A tyrosine on a strand of the target, an autophagy-related protein, sat amid a site of hydrophobic side chains bordered by lysines and arginines. An 87-residue minibinder was mutated against this site, each mutant being built on the current lead. All structures and binding effects described here, however plausible, were computed rather than measured.

Target sequence: MARTSFKMEHDLEKRQSESARIRDKYPDRIPVIVEKAGKTDVPEIDKKKYLVPADLTVGQFVYVVRKRIKLSPEKAIFVFVKNTLPPTASLMSAIYEENKDEDGFLYMTYSGENTFGSA

Starting binder sequence: SNYEILEVEMIIPYDEEEEVILFLAKAALSRKGSKSKKFRFEPLGKDEKGYNLARLYARVAAPKKEKLTKEDIKKIIKNSIISIIDF

Here is the predicted structure of the unmutated complex.
């Protein structure tokens, strides 16, 4: 059985309703969906849905993701927004405003490789 | 000196490793110009819904010019915690 993404599990209207509710209740938080890139050999994350502080940096959130998937210190992880590596010093709020989906969530994917399909 | 020492104690819910909780708290304090001097993290078990609780003790050097209170420090730390609850 193929794994299903958050968008496959929930229709657009539901996703829009949930993100709107969250933003109203927690205006200083960023709703983020974190998913594994399909062809990478890194562990699956056990939870996809995060509410992150708006003033957290991308680099700080990547640290949290590394710890959540229990990635060993010597292994690299790359976290993408719309197939691009965001600057680690950027605030999560800035990334959100520039890249939020039509459903109101910020989607981030992680991979052990910084280029899809290499080798 | 330009800093005052504030000591706070608070109960926090968490769903990350202690190391991550302290990392986030230190980062949030630093963004407000404060320096963490000492943390103590004491797991308290789970609440009725299964969420982990801990007592967090923090000694913080806060810039006098910012006029931060103990409640301000607690709010900074509480707001630093990432929520991964269902929404």
């Amino acid at each position: 059985m193929a794994r299903t993404s958050f968008k496959m599990e929930h229709d657009l209207e539901k996703r829009q309703s949930e993100s709107a509710r969250i933003r109203d209740k927690y205006p200083d938080r960023i709703p983020v969906i974190v998913e594994k890139a399909g062809k990478t050999d890194v562990p699956e994350i056990d939870k996809k849905k995060y509410l992150v502080p708006a003033d957290l940096t991308v680099g700080q959130f990547v640290y949290v993701v590394r710890k959540r998937i229990k990635l060993s210190p010597e292994k690299a992880i790359f976290v993408f927004v719309k197939n691009t590596l965001p600057p680690t010093a950027s605030l999560m709020s800035a990334i959100y405003e520039e890249n939020k989906d039509e459903d109101g969530f910020l989607y981030m994917t992680y991979s052990g490789e910084n280029t899809f399909g290499s080798a | 000196s330009n800093y005052e020492i504030l000591e706070v104690e608070m109960i926090i819910p968490y769903d990350e490793e202690e190391e991550v909780i302290l990392f986030l708290a230190k980062a949030a304090l630093s963004r407000k110009g404060s320096k963490s001097k000492k943390f103590r993290f004491e797991p308290l078990g789970k609440d009725e819904k299964g969420y982990n609780l801990a007592r967090l003790y923090a000694r913080v050097a806060a810039p006098k010019k910012e006029k931060l209170t103990k409640e301000d420090i607690k709010k900074i730390i509480k707001n630093s915690i990432i929520s991964i609850i269902d929404f």

In the starting model, binder F87 lay against that tyrosine, target Y50, and its neighbours. Binder S83 paired with the backbone of target L51, and binder I82 met target V52, F61 and V64. The binder's first helix rested on the target helix bearing Y63 and V64, while acidic binder residues formed salt bridges with target K67, R68 and K70.

## Mutant 1: D15L, S83N

The D15L/S83N mutant looked, in prediction, like a far worse binder than the starting design, which remained the current lead. Binder L15 kept a backbone hydrogen bond to target R68 but lost the salt bridge, and binder N83 still paired with target L51. The lost charge may have contributed, although the contacts did not fully explain so large a drop.

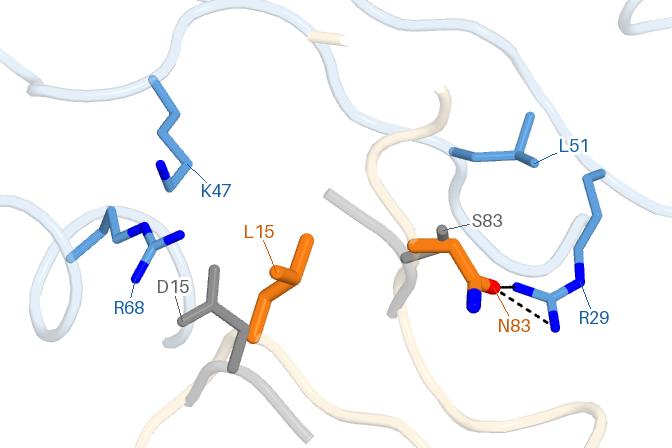
S83N and D15L are shown with old side chains in gray, new ones in orange, and target R29, K47, L51 and R68 in blue. Only one of the repeated predictions is pictured each time, with dashes for its possible hydrogen bonds; a bond that most other predictions lack is treated as absent in the text.

## Mutant 2: E17N, I81Q, I82A, I84L

The E17N/I81Q/I82A/I84L mutant was expected to bind more weakly than the current lead and was dropped. Binder A82 gained a backbone hydrogen bond with target L51 but gave up contact with target V52, F61 and V64, while binder N17 lost the salt bridge to target K70. Alanine may have been too small for this hydrophobic patch, though its effect was not isolated.

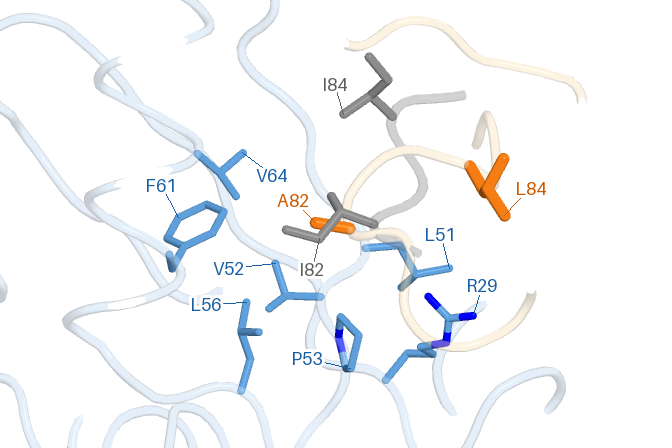
I82A and I84L are shown with target L51, V52, F61 and V64.

## Mutant 3: I81Q, S83L

With I81Q and S83L made, the binder was predicted to bind about equally well, and the current lead stood. Both positions kept their backbone hydrogen bonds, which need no particular side chain. Binder L83 added contact with target Y26, R29 and L51, but binder F87 left target K49 and F105, so gains and losses may have cancelled.

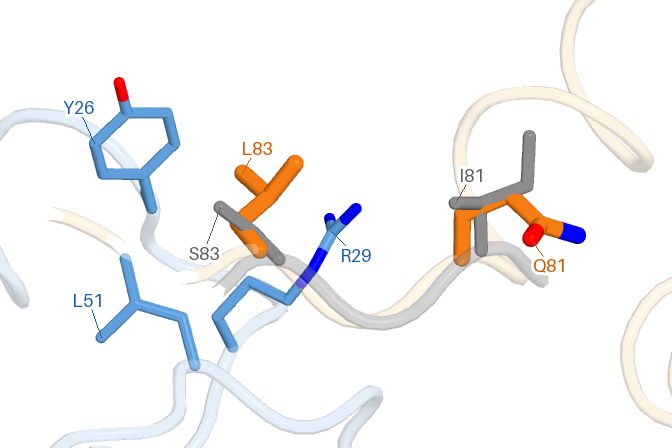
S83L and I81Q are shown with target Y26, R29 and L51.

## Mutant 4: E16Y, F23W, I82V, S83V

Engineered into the current lead, E16Y, F23W, I82V and S83V greatly loosened predicted binding and were discarded. Binder E16 had formed a salt bridge with target R68, and binder F23 had rested against target Q60 and Y63. The mutant could not be placed reliably on the target, leaving the cause unresolved.

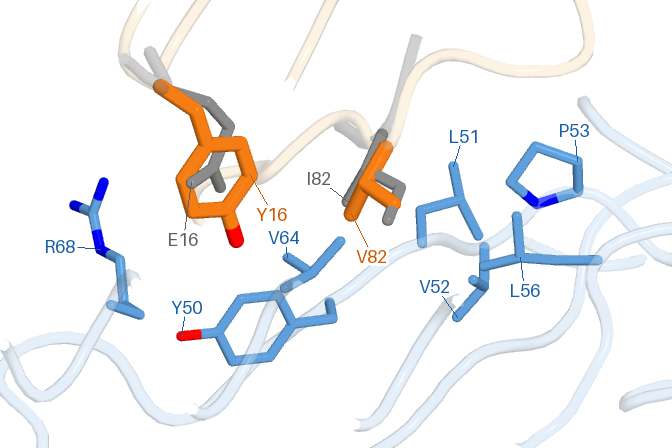
I82V and E16Y are shown with target Y50, V52, V64 and R68.

## Mutant 5: E19F, F23L, I82T, F87L

In silico, E19F, F23L, I82T and F87L together lowered affinity sharply, and none was kept. No dependable complex emerged. The set removed the binder charge facing target K67, put a polar threonine at the hydrophobic patch and replaced two contacting aromatic rings, any of which could have mattered.

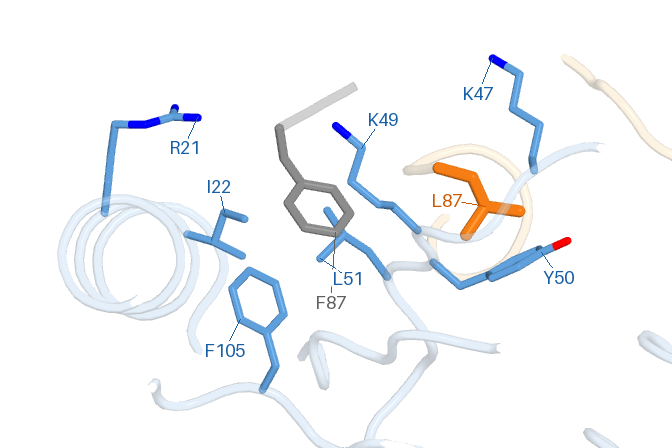
F87L is shown on the earlier design's pose, with target I22, K49, Y50, L51 and F105.

## Mutant 6: E17W, I82W, S83L, F87G

The E17W/I82W/S83L/F87G mutant was modelled as a far worse binder than the current lead and was rejected. Its position on the target was uncertain. Glycine removed the ring that had touched target I22 and Y50, and tryptophan may have been too bulky for the patch around target V64.

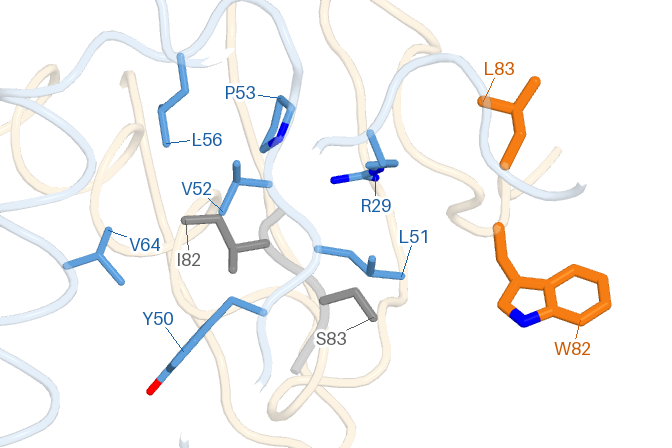
I82W and S83L are overlaid on the earlier design's pose, near target R29, L51, V52 and V64.

## Mutant 7: E16F, R31K

The E16F/R31K mutant was expected to bind more tightly and became the current lead. Binder F16 exchanged a salt bridge with target R68 for contact with target Y50, V64 and R68, a surface suited to an aromatic ring. Binder K31 kept only the hydrogen bond to the backbone of target D55 in this model. Elsewhere, binder I85 gained backbone pairing with target K49, and binder D15 lost its salt bridge. Added burial and strand pairing plausibly outweighed the lost polar contacts, but neither mutation was tested alone.

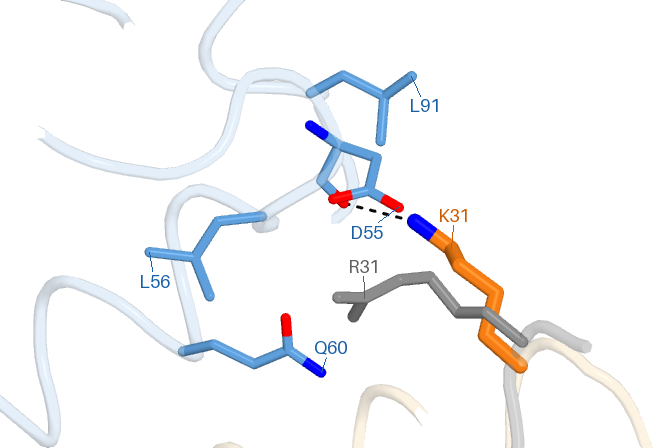
R31K is shown with target D55, L56, Q60 and L91.

## Mutant 8: K78R, I81Q, I82V, I84V

With K78R, I81Q, I82V and I84V made, the binder was predicted to bind better, and all four passed into the current lead. Binder V82 still touched target Y50 and V64 but no longer V52, L56 or F61. Binder V84 stayed against target K47 and Y50, and binder I85 newly reached Y50. Binder Q81 kept its backbone hydrogen bond to target R29, whereas R78 lost its own. The smaller valines may have let the strand settle around the tyrosine, though the contacts did not clearly explain the gain.

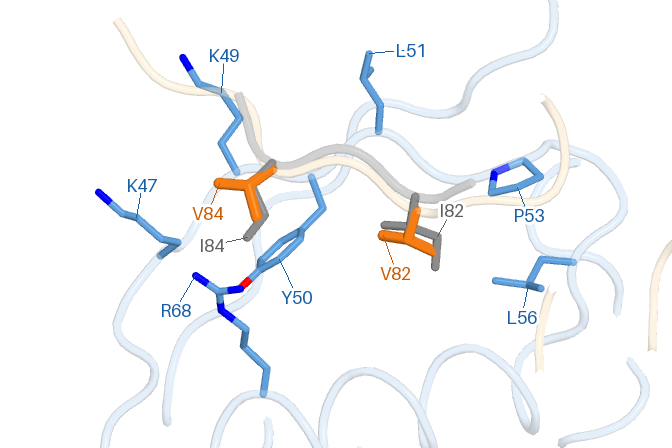
I82V and I84V are shown with target K47, K49, Y50 and L51.

## Mutant 9: E19M, F23K, K31P, F87Y

Introduced into the current lead, E19M, F23K, K31P and F87Y loosened predicted binding and were not retained. Binder M19 lost the hydrogen bond to target Y63 and the salt bridge to target K67, and binder K23 no longer reached target Q60. Proline removed the hydrogen bond and salt bridge that binder K31 made with target D55 in the current lead. Binder Y87 touched target E18 but not K49. The lost polar links were a likely contributor.

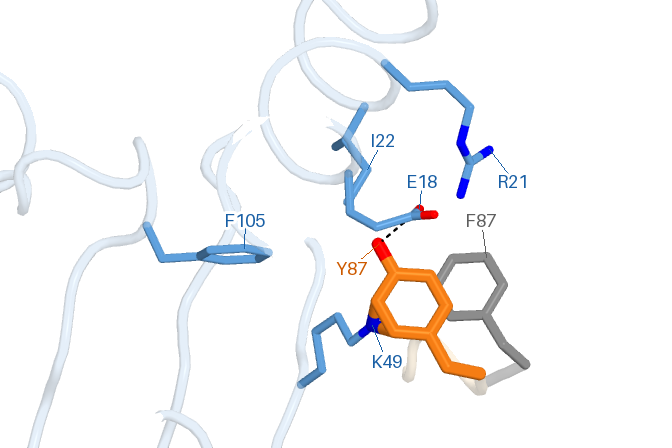
F87Y is shown with target E18, R21, I22 and K49.

## Mutant 10: F16E, Q81D, V82L, I85Q

In silico, F16E, Q81D, V82L and I85Q reduced affinity greatly, leaving the current lead unchanged. No trustworthy arrangement was found. Binder F16 and I85 had both lain against target Y50, so making them polar probably stripped hydrophobic cover from the site.

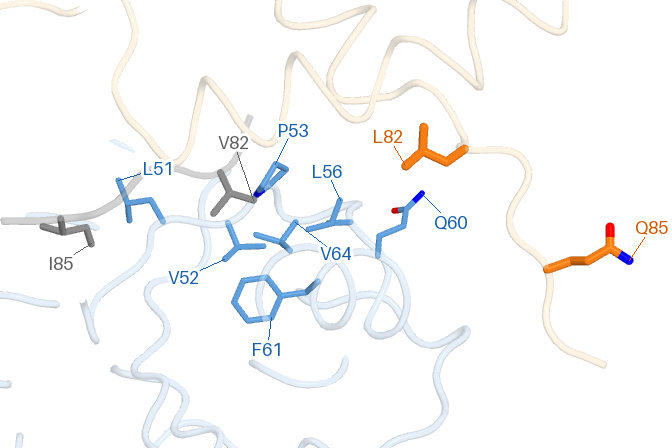
I85Q and V82L are shown on the earlier design's pose, with target L51, V52, F61 and V64.

## Mutant 11: D15I, F16Y, V20I, K31E

The D15I/F16Y/V20I/K31E mutant looked, by computation, like a much poorer binder than the current lead and was dropped. Its contacts could not be assigned with confidence. Binder E31 might have been repelled by target D55, while the other mutations altered residues that had faced target K67 and R68.

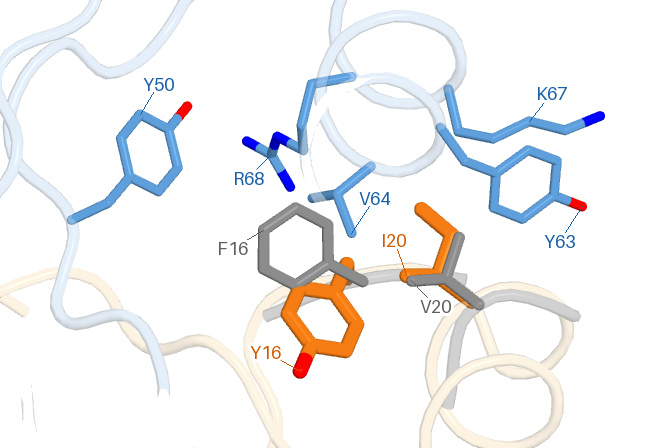
V20I and F16Y are shown with target Y50, V64, K67 and R68.

## Mutant 12: Q81W, F87Y

The Q81W/F87Y mutant was expected to bind more weakly than the current lead and was set aside. Binder W81 preserved the backbone hydrogen bond to target R29, but its large ring added no contact. Binder Y87 lost the hold that phenylalanine had on target E18 and K49, suggesting that the added hydroxyl was unhelpful, although tryptophan may have shared the blame.

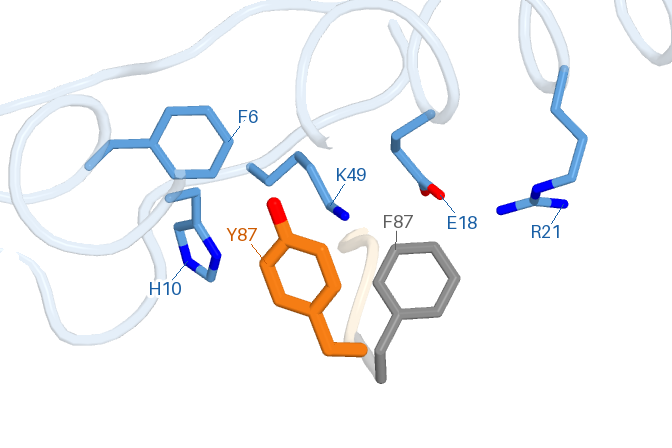
F87Y is shown with target H10, E18, R21 and K49.

## Mutant 13: K31R, S80V, V82Y, V84Y

With K31R, S80V, V82Y and V84Y made, the binder was predicted to bind far worse, and the current lead stood. Neither new tyrosine kept contact with target Y50, and binder Y82 also left target V64. Binder I85 lost its backbone pairing with target K49, and the salt bridges from binder positions 31 and 86 disappeared. The large rings probably displaced the strand, a loss that new salt bridges from binder D15 did not offset.

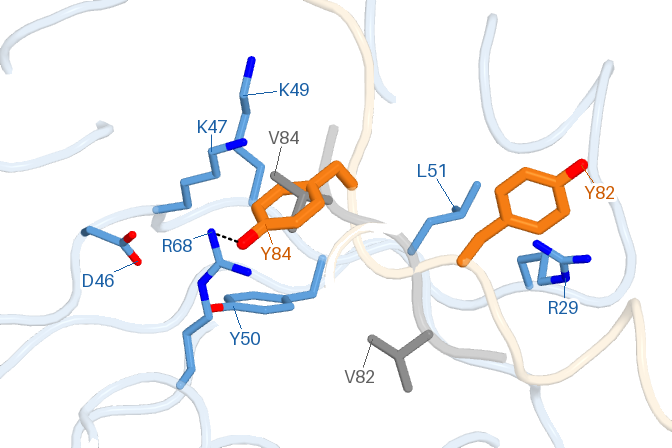
V82Y and V84Y are shown with target K47, K49, Y50 and L51.

## Mutant 14: F16E, E19K, S83L, I85L

Built into the current lead, F16E, E19K, S83L and I85L weakened modelled binding and were discarded. Binder E16 regained its salt bridge with target R68 at the expense of contact with target Y50 and V64, and binder K19 put a positive charge beside target K67. Both leucines preserved strand pairing and made hydrophobic contacts, so the missing ring and the repulsion seemed the likelier causes.

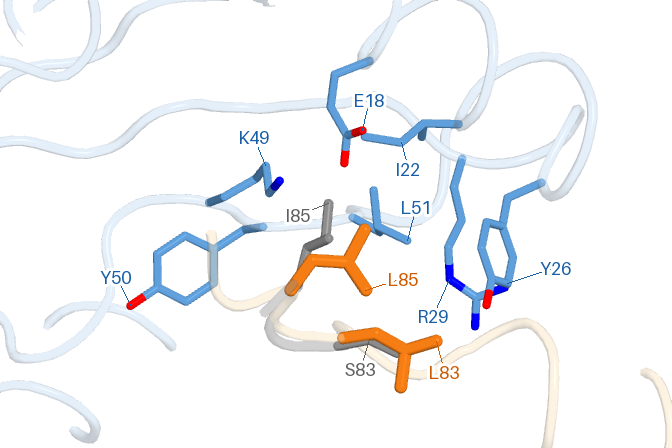
I85L and S83L are shown with target I22, Y26, K49 and L51.

## Mutant 15: E19Q, L24W, K31R, F87Q

In silico, E19Q, L24W, K31R and F87Q cut affinity steeply, and none was carried forward. Binder Q19 only grazed target Y63 and K67, and binder Q87 scarcely reached target K49. Salt bridges to target D55 and K47 also vanished. Binder W24 added contact with target L56, apparently too little to compensate.

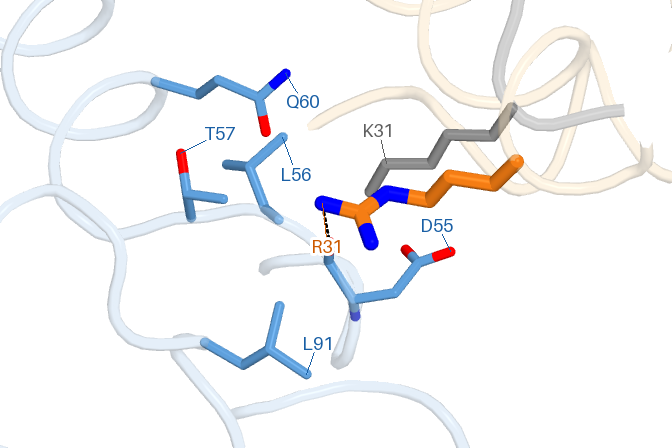
K31R is shown with target D55, L56, T57 and Q60.

## Mutant 16: F16L, E19V, V82A, I85F

The F16L/E19V/V82A/I85F mutant was computed to be a far worse binder than the current lead and was rejected. No reliable binding geometry was obtained. The mutations had reshaped the binder side chains around target Y50 and removed the charge partner of target K67, but their effects could not be separated.

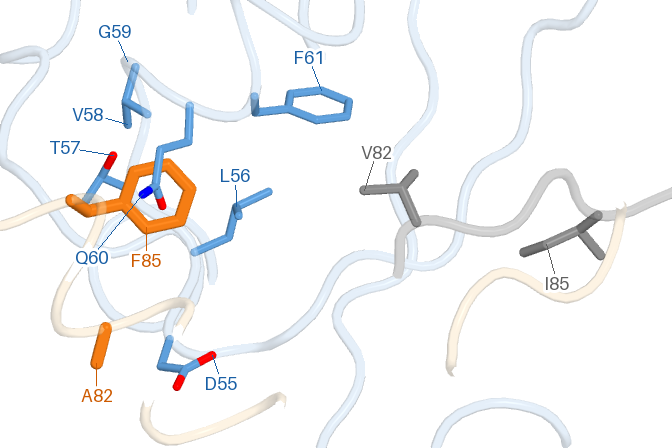
I85F and V82A are overlaid on the earlier design's pose, with target D55, L56, Q60 and F61.

## Mutant 17: E19L, F87Y

The E19L/F87Y mutant was expected to bind far more weakly than the current lead and was not kept. Its placement was too uncertain to reveal new contacts. Leucine could supply neither of glutamate's polar links to target Y63 and K67, which may have compounded a poor fit of tyrosine at the binder's end.

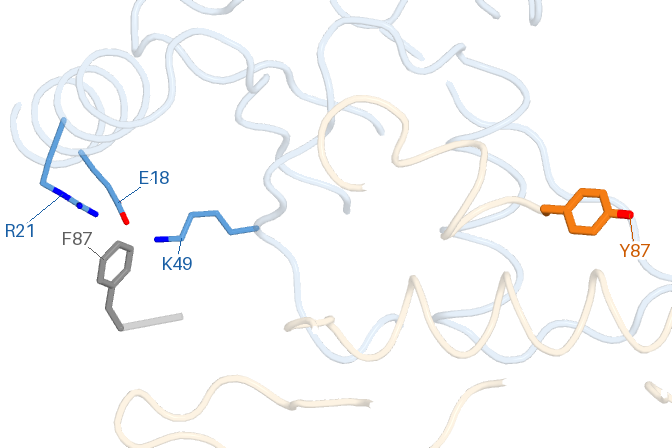
F87Y is shown on the earlier design's pose, with target E18, R21 and K49.

## Mutant 18: F16W, V20H, V82I, F87L

With F16W, V20H, V82I and F87L made, the binder was predicted to bind much worse, and the current lead was retained. Binder W16 and H20 kept their predecessors' partners, and binder I82 additionally reached target F61. Binder L87, however, lost contact with target E18 and K49. That loss may have mattered, but the contacts did not account for the size of the decline.

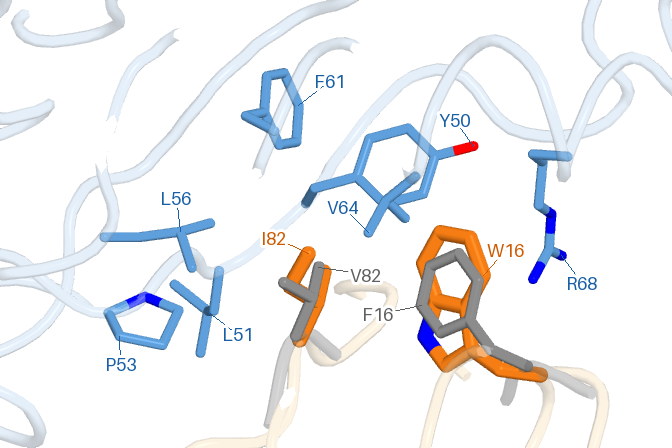
V82I and F16W are shown with target Y50, F61, V64 and R68.

## Mutant 19: K31A, R78K, S80N, V84A

Engineered into the current lead, K31A, R78K, S80N and V84A loosened predicted binding and were dropped. Binder A31 no longer engaged target D55, while binder positions 78 and 80 remained peripheral. Binder A84 still touched target K47 and Y50, but its neighbour I85 lost contact with Y50. Either the missing lysine or thinner packing around the tyrosine could have been responsible.

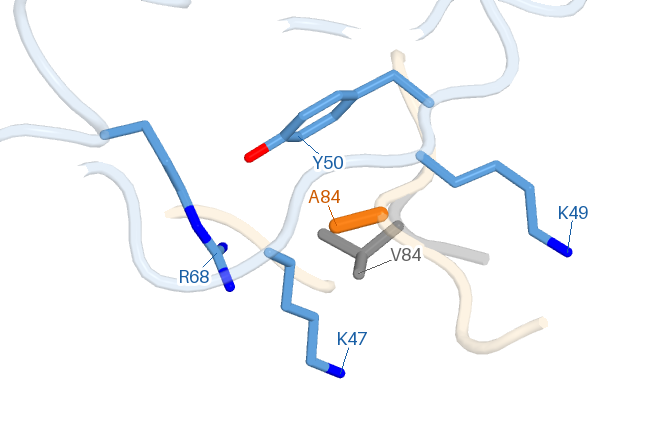
V84A is shown with target K47, K49, Y50 and R68.

## The best design and what the predictions favored

Mutant 8 was the best design overall. It carried E16F, R31K, K78R, I81Q, I82V and I84V, was predicted to bind better than the start, and had a confidently modelled interface.

Final binder sequence: SNYEILEVEMIIPYDFEEEVILFLAKAALSKKGSKSKKFRFEPLGKDEKGYNLARLYARVAAPKKEKLTKEDIKKIIRNSQVSVIDF

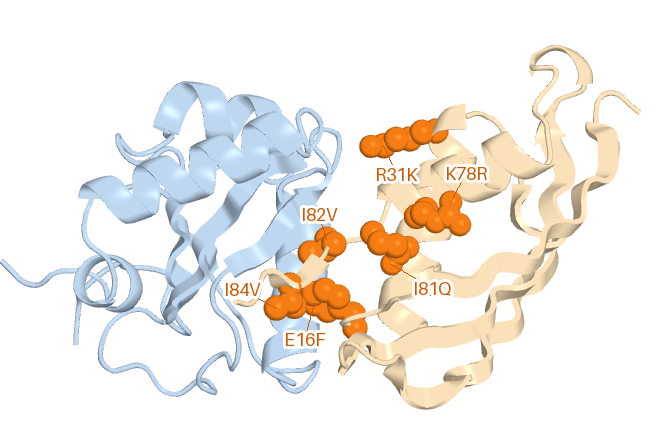
The final complex is shown with the target in pale blue, the binder in pale orange and side chains differing from the start as orange spheres.

The predictions favored a binder strand that paired with the backbone of target L51 and K49 through binder S83 and I85, with hydrophobic side chains gathered around target Y50. On the binder, these were phenylalanine at 16, compact valines at 82 and 84, and isoleucine at 85. A terminal phenylalanine at 87 lay against target E18 and K49. Binder positions 81 and 83 acted mainly through their backbones and tolerated some substitution.

Along the binder's first helix, the favored arrangement placed hydrophobic V20, F23 and L24 against the target helix, glutamate at 19 beside target Y63 and K67, and lysine at 31 beside target D55. The predictions disfavored mutants that replaced binder E19 or F87, put alanine or a large aromatic at 82 or 84, or removed the positive charge at 31. Because mutations always came in groups, these preferences were inferred from combinations rather than established for single residues.